Designing an antibody against a PqqD family protein

The target is a PqqD family protein from Entotheonella, or possibly one domain of it: MKNETFILQPESRLCRSDRILTQQADDTMILLSIHSGQYYELNEVGHCVWELCDGTKRVDEMIAMVCATYEAPAEVIRADVMTLLQDLIEEKLLFLAEVP

The starting binder is an antibody Fv, with its heavy chain (HC) and light chain (LC) each numbered sequentially: VH: DVQLQESGPSLVKPSQTLSLTCSVTGDSISDGVWSWIRKFPGNRLEYMGYVFRADTTAYNPSLKSRISITRDTSKNQYYLDLNSVTTEDTATYYCANFSRGYWGQGTLVTVSA VL: DIVLTQSPATLSVTPGNSVSLSCRASQSVSSALHWYQQKSHESPRLLIKAATTRMSGIPSRFSGSGSGTDFTLSINSVETEDFGMYFCQQLFSPNFTFGGGTKLEIK

Co-folded model of the target and the binder:
């Protein structure tokens, strides 16, 4: 799994793992993996992206939402969101959803 | 510094296609989310849809069979086409980029026989 | 679609008093909510983006709070220029829906 090349496509949809505990701390969401016991911190934008990963939204739709909500260059947003999503997939906090 | 300007007909007959242009100056439309919104008599705002990079789009489900939003980055313009209009499509139409608060001044389109 | 319910529909206030406008979402929209002011014959003016971030040039008497499903726009010491329509908009789901609006009028 970790040794496979993974390329996240614009049409991909992502689901959150159900083996995660979450806690809000000020401006930060903390994710705790029940399986690994590790903590992950998300800022406000990361928290919003995490909540978007409900299996129903394409990656390109999530990027458009962030671009519509926050003022930053869209290519910077796209790169940051893609990096976040790939990191969360690698940590097994997100999984690819099946196309309905 | 940045200006959005809607242009197109102010009167359209039922069953025709409503076509509008948003001309953008002071910023490039190749980046960002570029939307169409309409305001009905009685102050109800309805989101219609957007065009985004790589020409990806999302549309209001109630309009999905009739709406097309496209762009021409070489002219720095994006477009609304709404097919098969009825008098219920009478509204003020706006183009907008929400993250920076950019809105056009709006153009009233009346659908009347 | 995510439905935004704004209350009250009309709010009458004497200038100098403070008010709160409510926007409730039918499901969580996280912090992806904008507040607009629209005066007669004008385009909407973005006041607050992402639930709490006041836009440049907006007076400090405007503030936004909330996340998830319950959001509030507060106006401390309303001034005569503040009368008009106020709308919320969610940007969490691609059909970026608007609330029905609250009319702020002089008492």
């Amino acid at each position: 799994m970790k040794n496979e090349t993974f390329i996240l496509q614009p049409e991909s949809r992502l689901c959150r793992s159900d083996r995660i505990l979450t806690q809000q701390a000020d401006d930060t969401m903390i994710l705790l993996s029940i399986h690994s016991g590790q903590y992950y911190e998300l800022n406000e934008v990361g928290h919003c992206v995490w909540e978007l990963c409900d299996g129903t939204k394409r990656v390109d739709e999530m990027i458009a939402m962030v671009c519509a909500t926050y003022e930053a260059p869209a290519e910077v947003i796209r790169a940051d969101v893609m990096t976040l999503l790939q990191d969360l997939i690698e940590e097994k906090l997100l999984f690819l959803a099946e196309v309905p | 510094d940045v200006q959005l300007q809607e242009s197109g007909p102010s009167l359209v007959k039922p069953s025709q296609t409503l076509s509008l242009t948003c001309s953008v100056t002071g910023d490039s439309i190749s980046d960002g989310v570029w939307s169409w919104i309409r305001k009905f008599p009685g102050n109800r705002l309805e989101y219609m849809g957007y065009v985004f990079r790589a020409d990806t789009t999302a549309y209001n489900p109630s309009l999905k069979s009739r709406i097309s939003i496209t762009r021409d980055t070489s002219k720095n313009q994006y477009y609304l086409d709404l097919n098969s209009v009825t008098t219920e499509d009478t509204a003020t139409y706006y183009c907008a980029n929400f993250s920076r608060g950019y809105w056009g001044q709006g153009t009233l389109v009346t659908v009347s026989a | 679609d995510i439905v935004l319910t704004q209350s009250p529909a009309t709010l009458s206030v004497t200038p100098g008093n403070s008010v709160s406008l409510s926007c409730r979402a039918s499901q969580s929209v996280s912090s992806a909510l904008h507040w607009y002011q629209q005066k007669s014959h004008e385009s909407p003016r973005l006041l607050i983006k992402a639930a709490t971030t006041r836009m440049s040039g907006i007076p400090s008497r405007f503030s936004g709070s909330g996340s998830g499903t319950d959001f509030t726009l507060s106006i401390n010491s309303v001034e005569t220029e503040d009368f008009g329509m106020y709308f919320c908009q969610q940007l969490f789901s691609p059909n970026f829906t608007f609330g029905g609006g609250t009319k702020l009028e002089i008492k």

All the structures and outcomes here are computed predictions, and none comes from a laboratory measurement.

The first variant changes HC serine 99 to alanine, in CDR-H3. The serine lies against the target's Ala68 and hydrogen-bonds to the backbone of Cys67, while its own backbone bonds to that of Ala68. Predicted binding is much weaker than for the starting design, which remains the template, the best design so far and the base for each substitution. The variant cannot be placed on the target with confidence. Alanine lacks the hydroxyl, so the bond to Cys67 may be an important anchor.

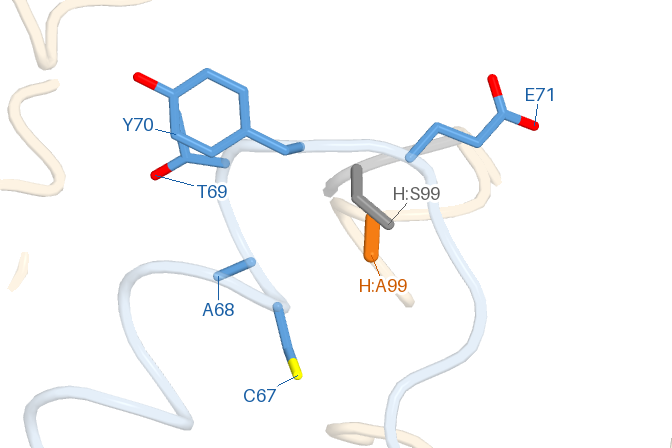
HC serine 99 to alanine, overlaid on the template's pose near target Cys67 to Glu71, with the old side chain gray, the new one orange and target residues blue. Each close-up shows one of several predicted models, with close polar atoms joined by dashes; some don't hold up in repeat predictions, and the text doesn't count them.

Next comes LC alanine 32 to glycine, in CDR-L1, where the methyl group just grazes the target's Cys48, Met65 and Thr69. This is a far poorer predicted binder, with no reliable pose, and it is dropped. Such light contacts hardly explain the loss, though glycine may loosen the loop as well as remove a little nonpolar surface.

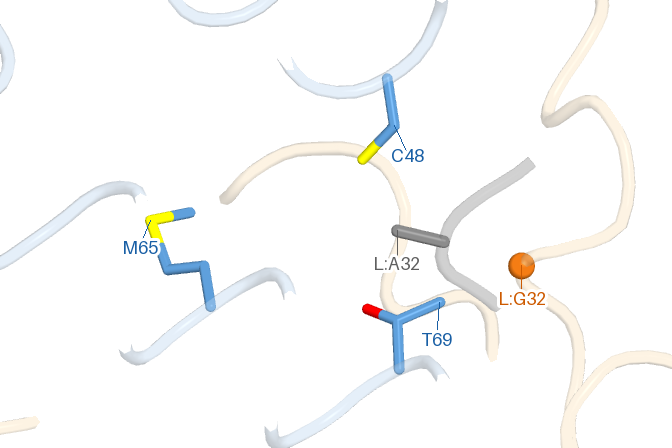
LC alanine 32 to glycine, with target Cys48, Met65 and Thr69.

In CDR-H3, HC phenylalanine 98 to tyrosine adds a hydroxyl to a ring that only brushes the target's Ala68. Predicted binding is much weaker, and the template stays. No trustworthy pose emerges, and the original contact offers little explanation. Perhaps the ring supports the antibody's own structure in a spot with no room for a polar group.

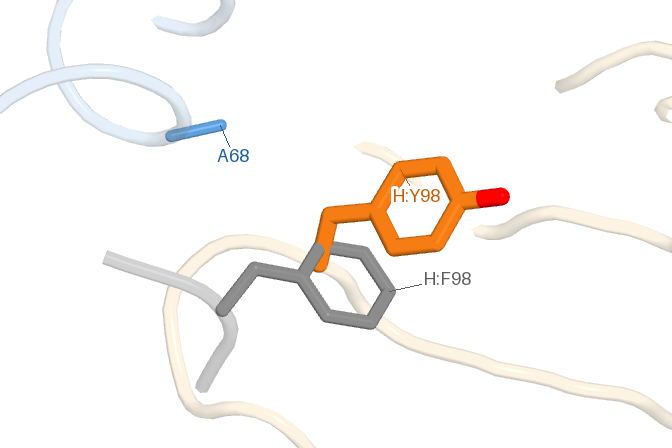
HC phenylalanine 98 to tyrosine, with target Ala68.

HC phenylalanine 52 to tyrosine makes the same chemical change in CDR-H2, where the ring rests on Ile63, Ala64 and Cys67 of a target helix. Predicted binding is about the same, so phenylalanine is retained. Tyrosine covers the same residues, suggesting that the ring does the work. Nearby, HC Asp31 gains a salt bridge to the target's Arg78 while HC Arg53 loses one to Glu75.

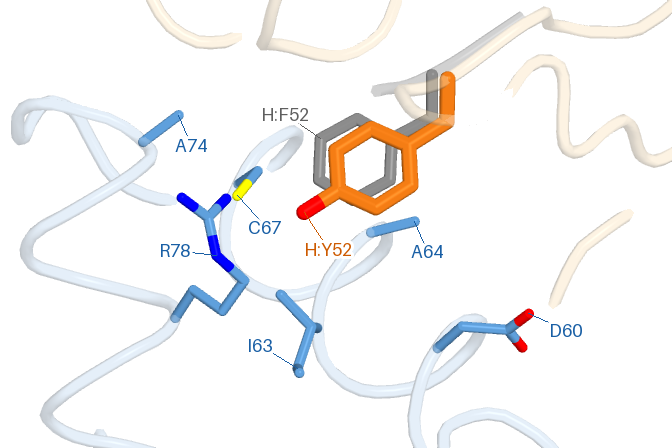
HC phenylalanine 52 to tyrosine, with target residues including Ile63, Ala64 and Cys67.

LC alanine 32 to aspartate puts a negative charge in place of the methyl that skims the target's Cys48, Met65 and Thr69. The result is a much poorer predicted binder, and it is set aside. Its position on the target is uncertain. A carboxylate here would probably have to shed water against a largely nonpolar surface, with no positive partner to compensate.

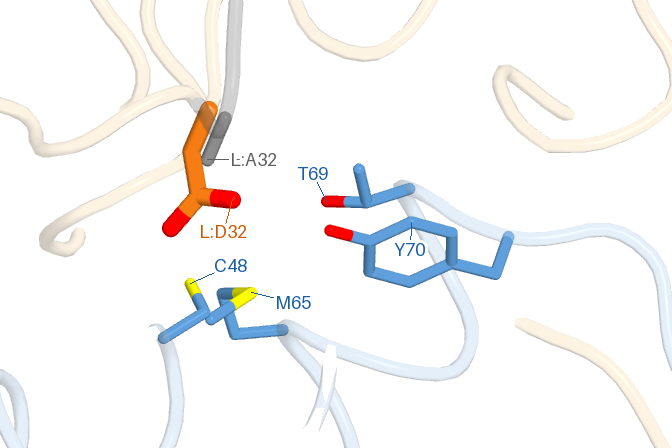
LC alanine 32 to aspartate, overlaid on the template's pose, with target Cys48, Met65, Thr69 and Tyr70.

One position earlier in that loop, LC serine 31 to lysine replaces a residue that only just reaches the target's Glu44. Predicted binding is stronger, and this variant becomes the template. The lysine lies along Glu44 and forms a salt bridge with it. Length and charge probably both help, bringing a positive group to an acid that serine could scarcely engage.

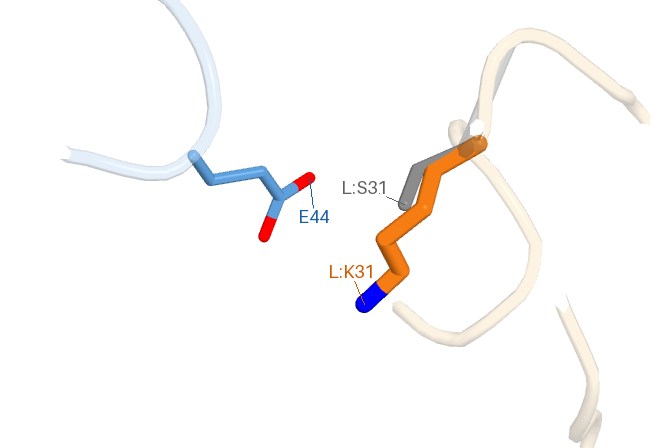
LC serine 31 to lysine, with target Glu44.

On this template, HC phenylalanine 52 to leucine swaps the ring over the target's Ile63, Ala64 and Cys67 for a smaller, branched side chain. Predicted binding is weaker, so the ring stays. Leucine reaches only Ala64, and HC Ser99 loses its backbone bond to the target's Ala68. Since tyrosine is tolerated here, the helix seems to need a broad aromatic face more than greasiness alone.

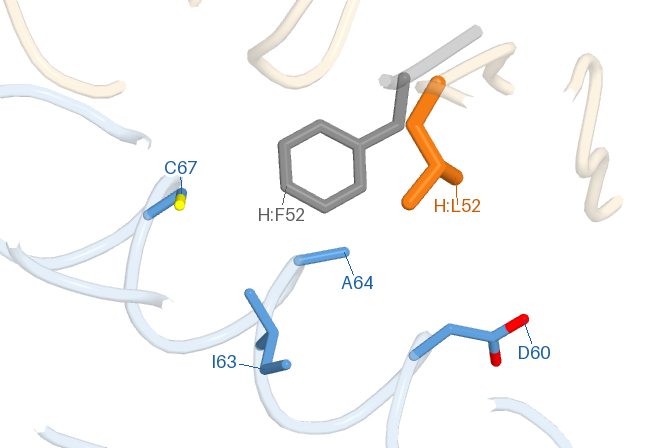
HC phenylalanine 52 to leucine, with target Asp60, Ile63, Ala64 and Cys67.

LC lysine 31 to phenylalanine puts an aromatic ring where the lysine pairs with the target's Glu44. This variant is a poorer predicted binder, and lysine is kept. The ring touches Glu44 and also Cys48, but it cannot form a salt bridge. Added contact apparently does not make up for the missing charge.

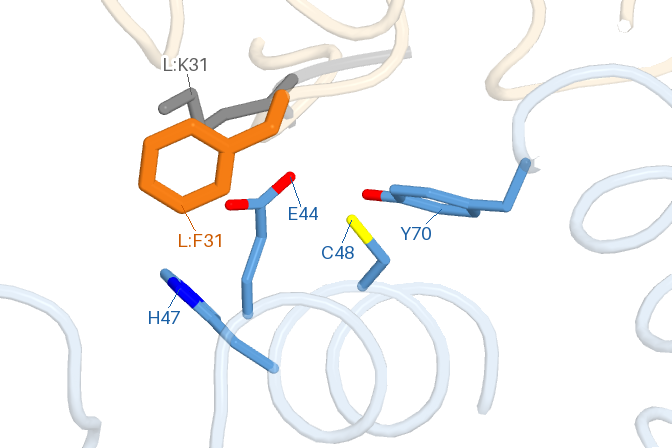
LC lysine 31 to phenylalanine, with target Glu44, His47, Cys48 and Tyr70.

In CDR-L3, LC phenylalanine 92 to tyrosine alters a ring nestled against the target's Glu51, Leu52 and Lys57. Predicted binding comes out weaker, leaving the template as it is. The tyrosine gains a hydrogen bond to the backbone of Glu51 but loses touch with Lys57, and LC Lys31 loses its salt bridge to Glu44. Accommodating the hydroxyl may shift the light chain enough to cost more than the new bond returns.

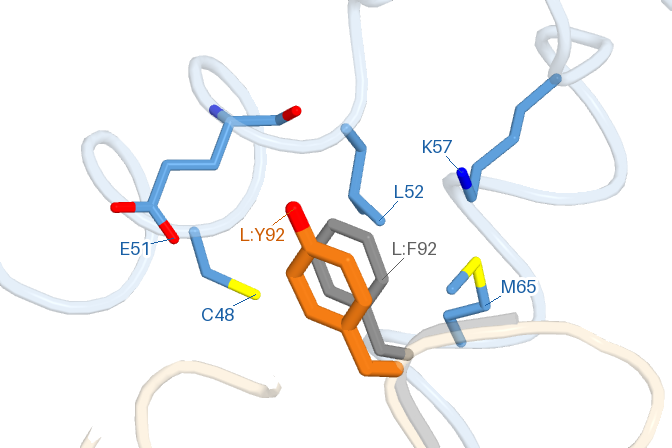
LC phenylalanine 92 to tyrosine, with target residues including Glu51, Leu52 and Lys57.

Next door, LC serine 93 to glutamate places an acid at a position in glancing contact with the target's Lys57. Predicted binding is essentially unchanged, and the substitution is not adopted. The glutamate also just grazes Lys57, without forming a salt bridge. Opposite charges in the same neighborhood seem to offer little unless they actually pair.

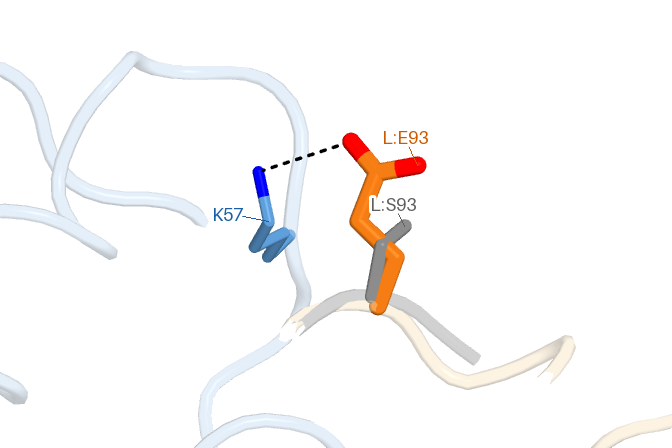
LC serine 93 to glutamate, with target Lys57.

LC serine 30 to glutamine lengthens a CDR-L1 residue that sits against the target's Cys48. The variant is about as good a predicted binder as the template, which keeps its serine. Glutamine holds the Cys48 contact and adds a hydrogen bond to the target's His47, while LC Phe92 slips away from Lys57. The gain and loss may simply cancel.

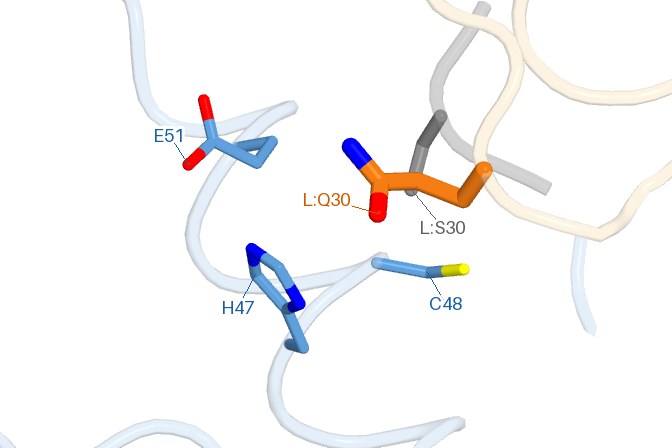
LC serine 30 to glutamine, with target His47, Cys48 and Glu51.

Back in CDR-H2, HC arginine 53 to tyrosine replaces a residue that forms a salt bridge with the target's Glu75 but also presses against the like-charged Arg78. Predicted binding is stronger, making this the new template, with LC Lys31 carried along. Tyrosine gives up the salt bridge and stays against Arg78, while HC Asp31 gains a salt bridge to Arg78 and a hydrogen bond to the backbone of Glu75. Relief of repulsion is a likely reason, and an aromatic ring is a good neighbor for arginine's flat, charged end.

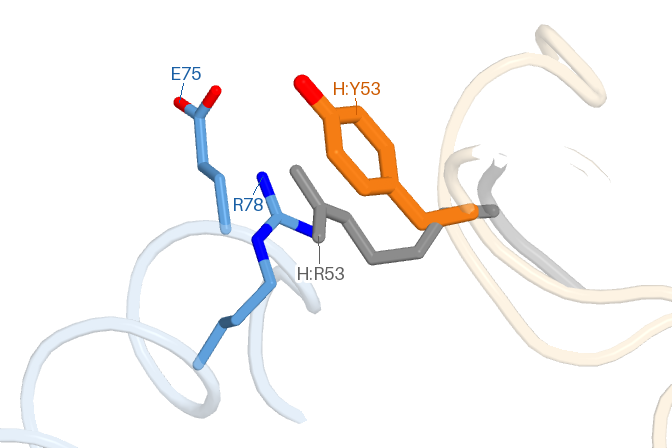
HC arginine 53 to tyrosine, with target Glu75 and Arg78.

HC aspartate 31 to glutamate extends that CDR-H1 acid by one carbon. The aspartate touches the target's Ala74, bonds to the backbones of Ala74 and Glu75, and pairs with Arg78. Predicted binding holds about level, so aspartate stays. Glutamate keeps the salt bridge but loses the backbone bonds and lies against Glu75, close to its negative charge. These contacts do not explain the even result, though they suggest the backbone bonds are dispensable.

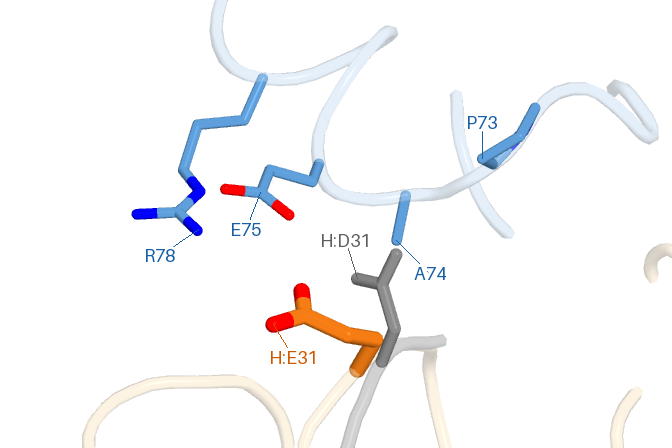
HC aspartate 31 to glutamate, with target Pro73, Ala74, Glu75 and Arg78.

LC proline 94 to leucine changes a CDR-L3 residue that leans on the target's Glu61 and Met65. This is a poorer predicted binder and is not carried forward. Leucine makes no consistent contact with the target, and HC Asp31 loses its links to Glu75 and Arg78. Proline's rigid ring probably both fits the helix surface and holds the loop in shape.

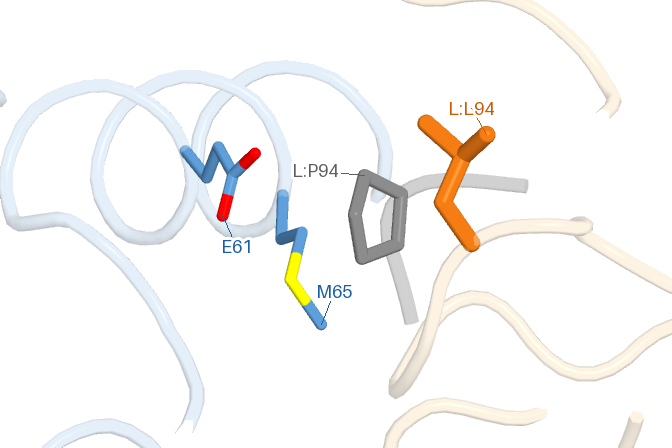
LC proline 94 to leucine, with target Glu61 and Met65.

LC alanine 32 to tyrosine brings a large ring to a position that, in the current template, only brushes the target's Thr69. Predicted binding is much the same, and the template is unchanged. Tyrosine settles against Cys48 and Thr69, but HC Ser99 and LC His34 lose hydrogen bonds to the backbones of the target's Cys67 and Ala68, respectively. There appears to be room here, although a rigid ring may fill it at its neighbors' expense.

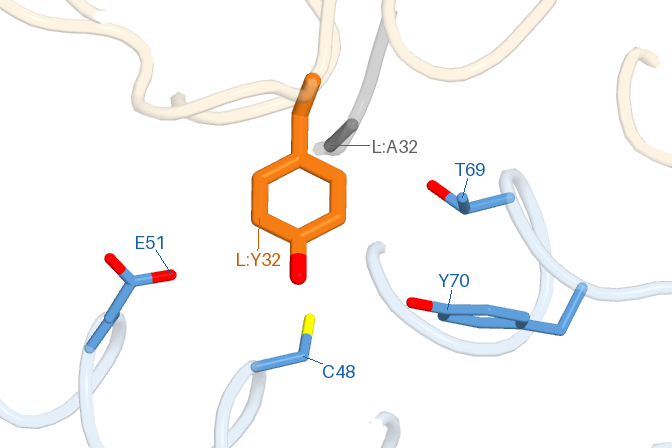
LC alanine 32 to tyrosine, with target Cys48, Glu51, Thr69 and Tyr70.

LC alanine 32 to methionine replaces the same methyl, at the edge of the target's Thr69, with a long, flexible side chain. The variant is a better predicted binder and becomes the template. Methionine reaches Cys48, Leu52, Met65, Val66 and Thr69, and the backbone bonds lost with tyrosine survive, although HC Asp31 gives up its salt bridge to Arg78. A mostly nonpolar pocket would fit the whole series: glycine leaves it empty, alanine underfills it, aspartate brings in an unpaired charge, tyrosine fits awkwardly, and methionine bends to its shape.

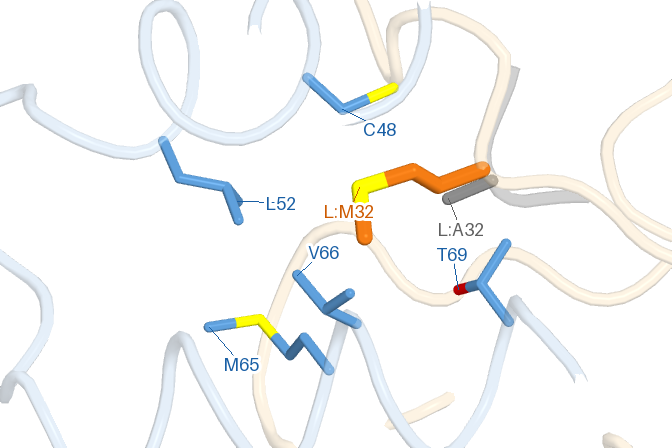
LC alanine 32 to methionine, with target Cys48, Leu52, Met65, Val66 and Thr69.

The best design overall combines LC serine 31 to lysine, HC arginine 53 to tyrosine and LC alanine 32 to methionine. Its predicted binding is far stronger than the starting design's, and its interface is modelled with confidence: VH: DVQLQESGPSLVKPSQTLSLTCSVTGDSISDGVWSWIRKFPGNRLEYMGYVFYADTTAYNPSLKSRISITRDTSKNQYYLDLNSVTTEDTATYYCANFSRGYWGQGTLVTVSA VL: DIVLTQSPATLSVTPGNSVSLSCRASQSVSKMLHWYQQKSHESPRLLIKAATTRMSGIPSRFSGSGSGTDFTLSINSVETEDFGMYFCQQLFSPNFTFGGGTKLEIK

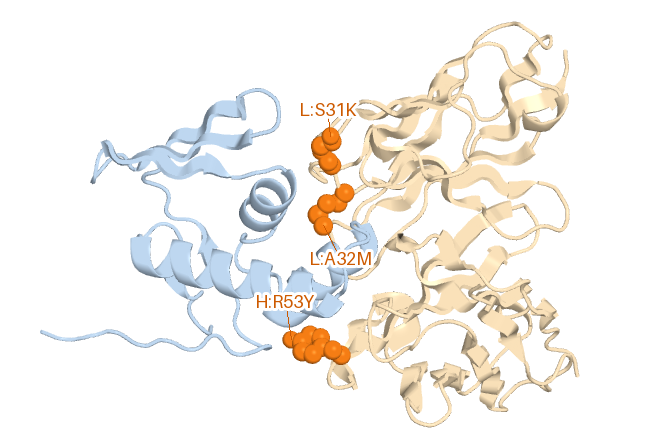
The whole final complex, with the target pale blue, the binder pale orange and the side chains that differ from the start as orange spheres.

The predictions favor a binder that grips the target's helix from Asp60 to Thr69 and fills the pocket beside it. That means a flexible, nonpolar methionine at LC 32, reaching toward the target's Leu52, Met65 and Val66, and an aromatic ring at HC 52, covering Ile63, Ala64 and Cys67. They also favor serine at HC 99 to bond with the backbone of Cys67, proline at LC 94 against Glu61 and Met65, and phenylalanine at both LC 92 and HC 98. At the charged edges, the preference is for a long, positive side chain at LC 31 facing the target's Glu44 and a neutral aromatic at HC 53 beside Arg78.

LC 30, LC 93 and HC 31 tolerate the substitutions tried, without a predicted gain. The changes to avoid are glycine or an acid at LC 32, an uncharged ring at LC 31, leucine at HC 52 or LC 94, arginine next to the target's Arg78, removal of the hydroxyl at HC 99, and addition of one at HC 98 or LC 92.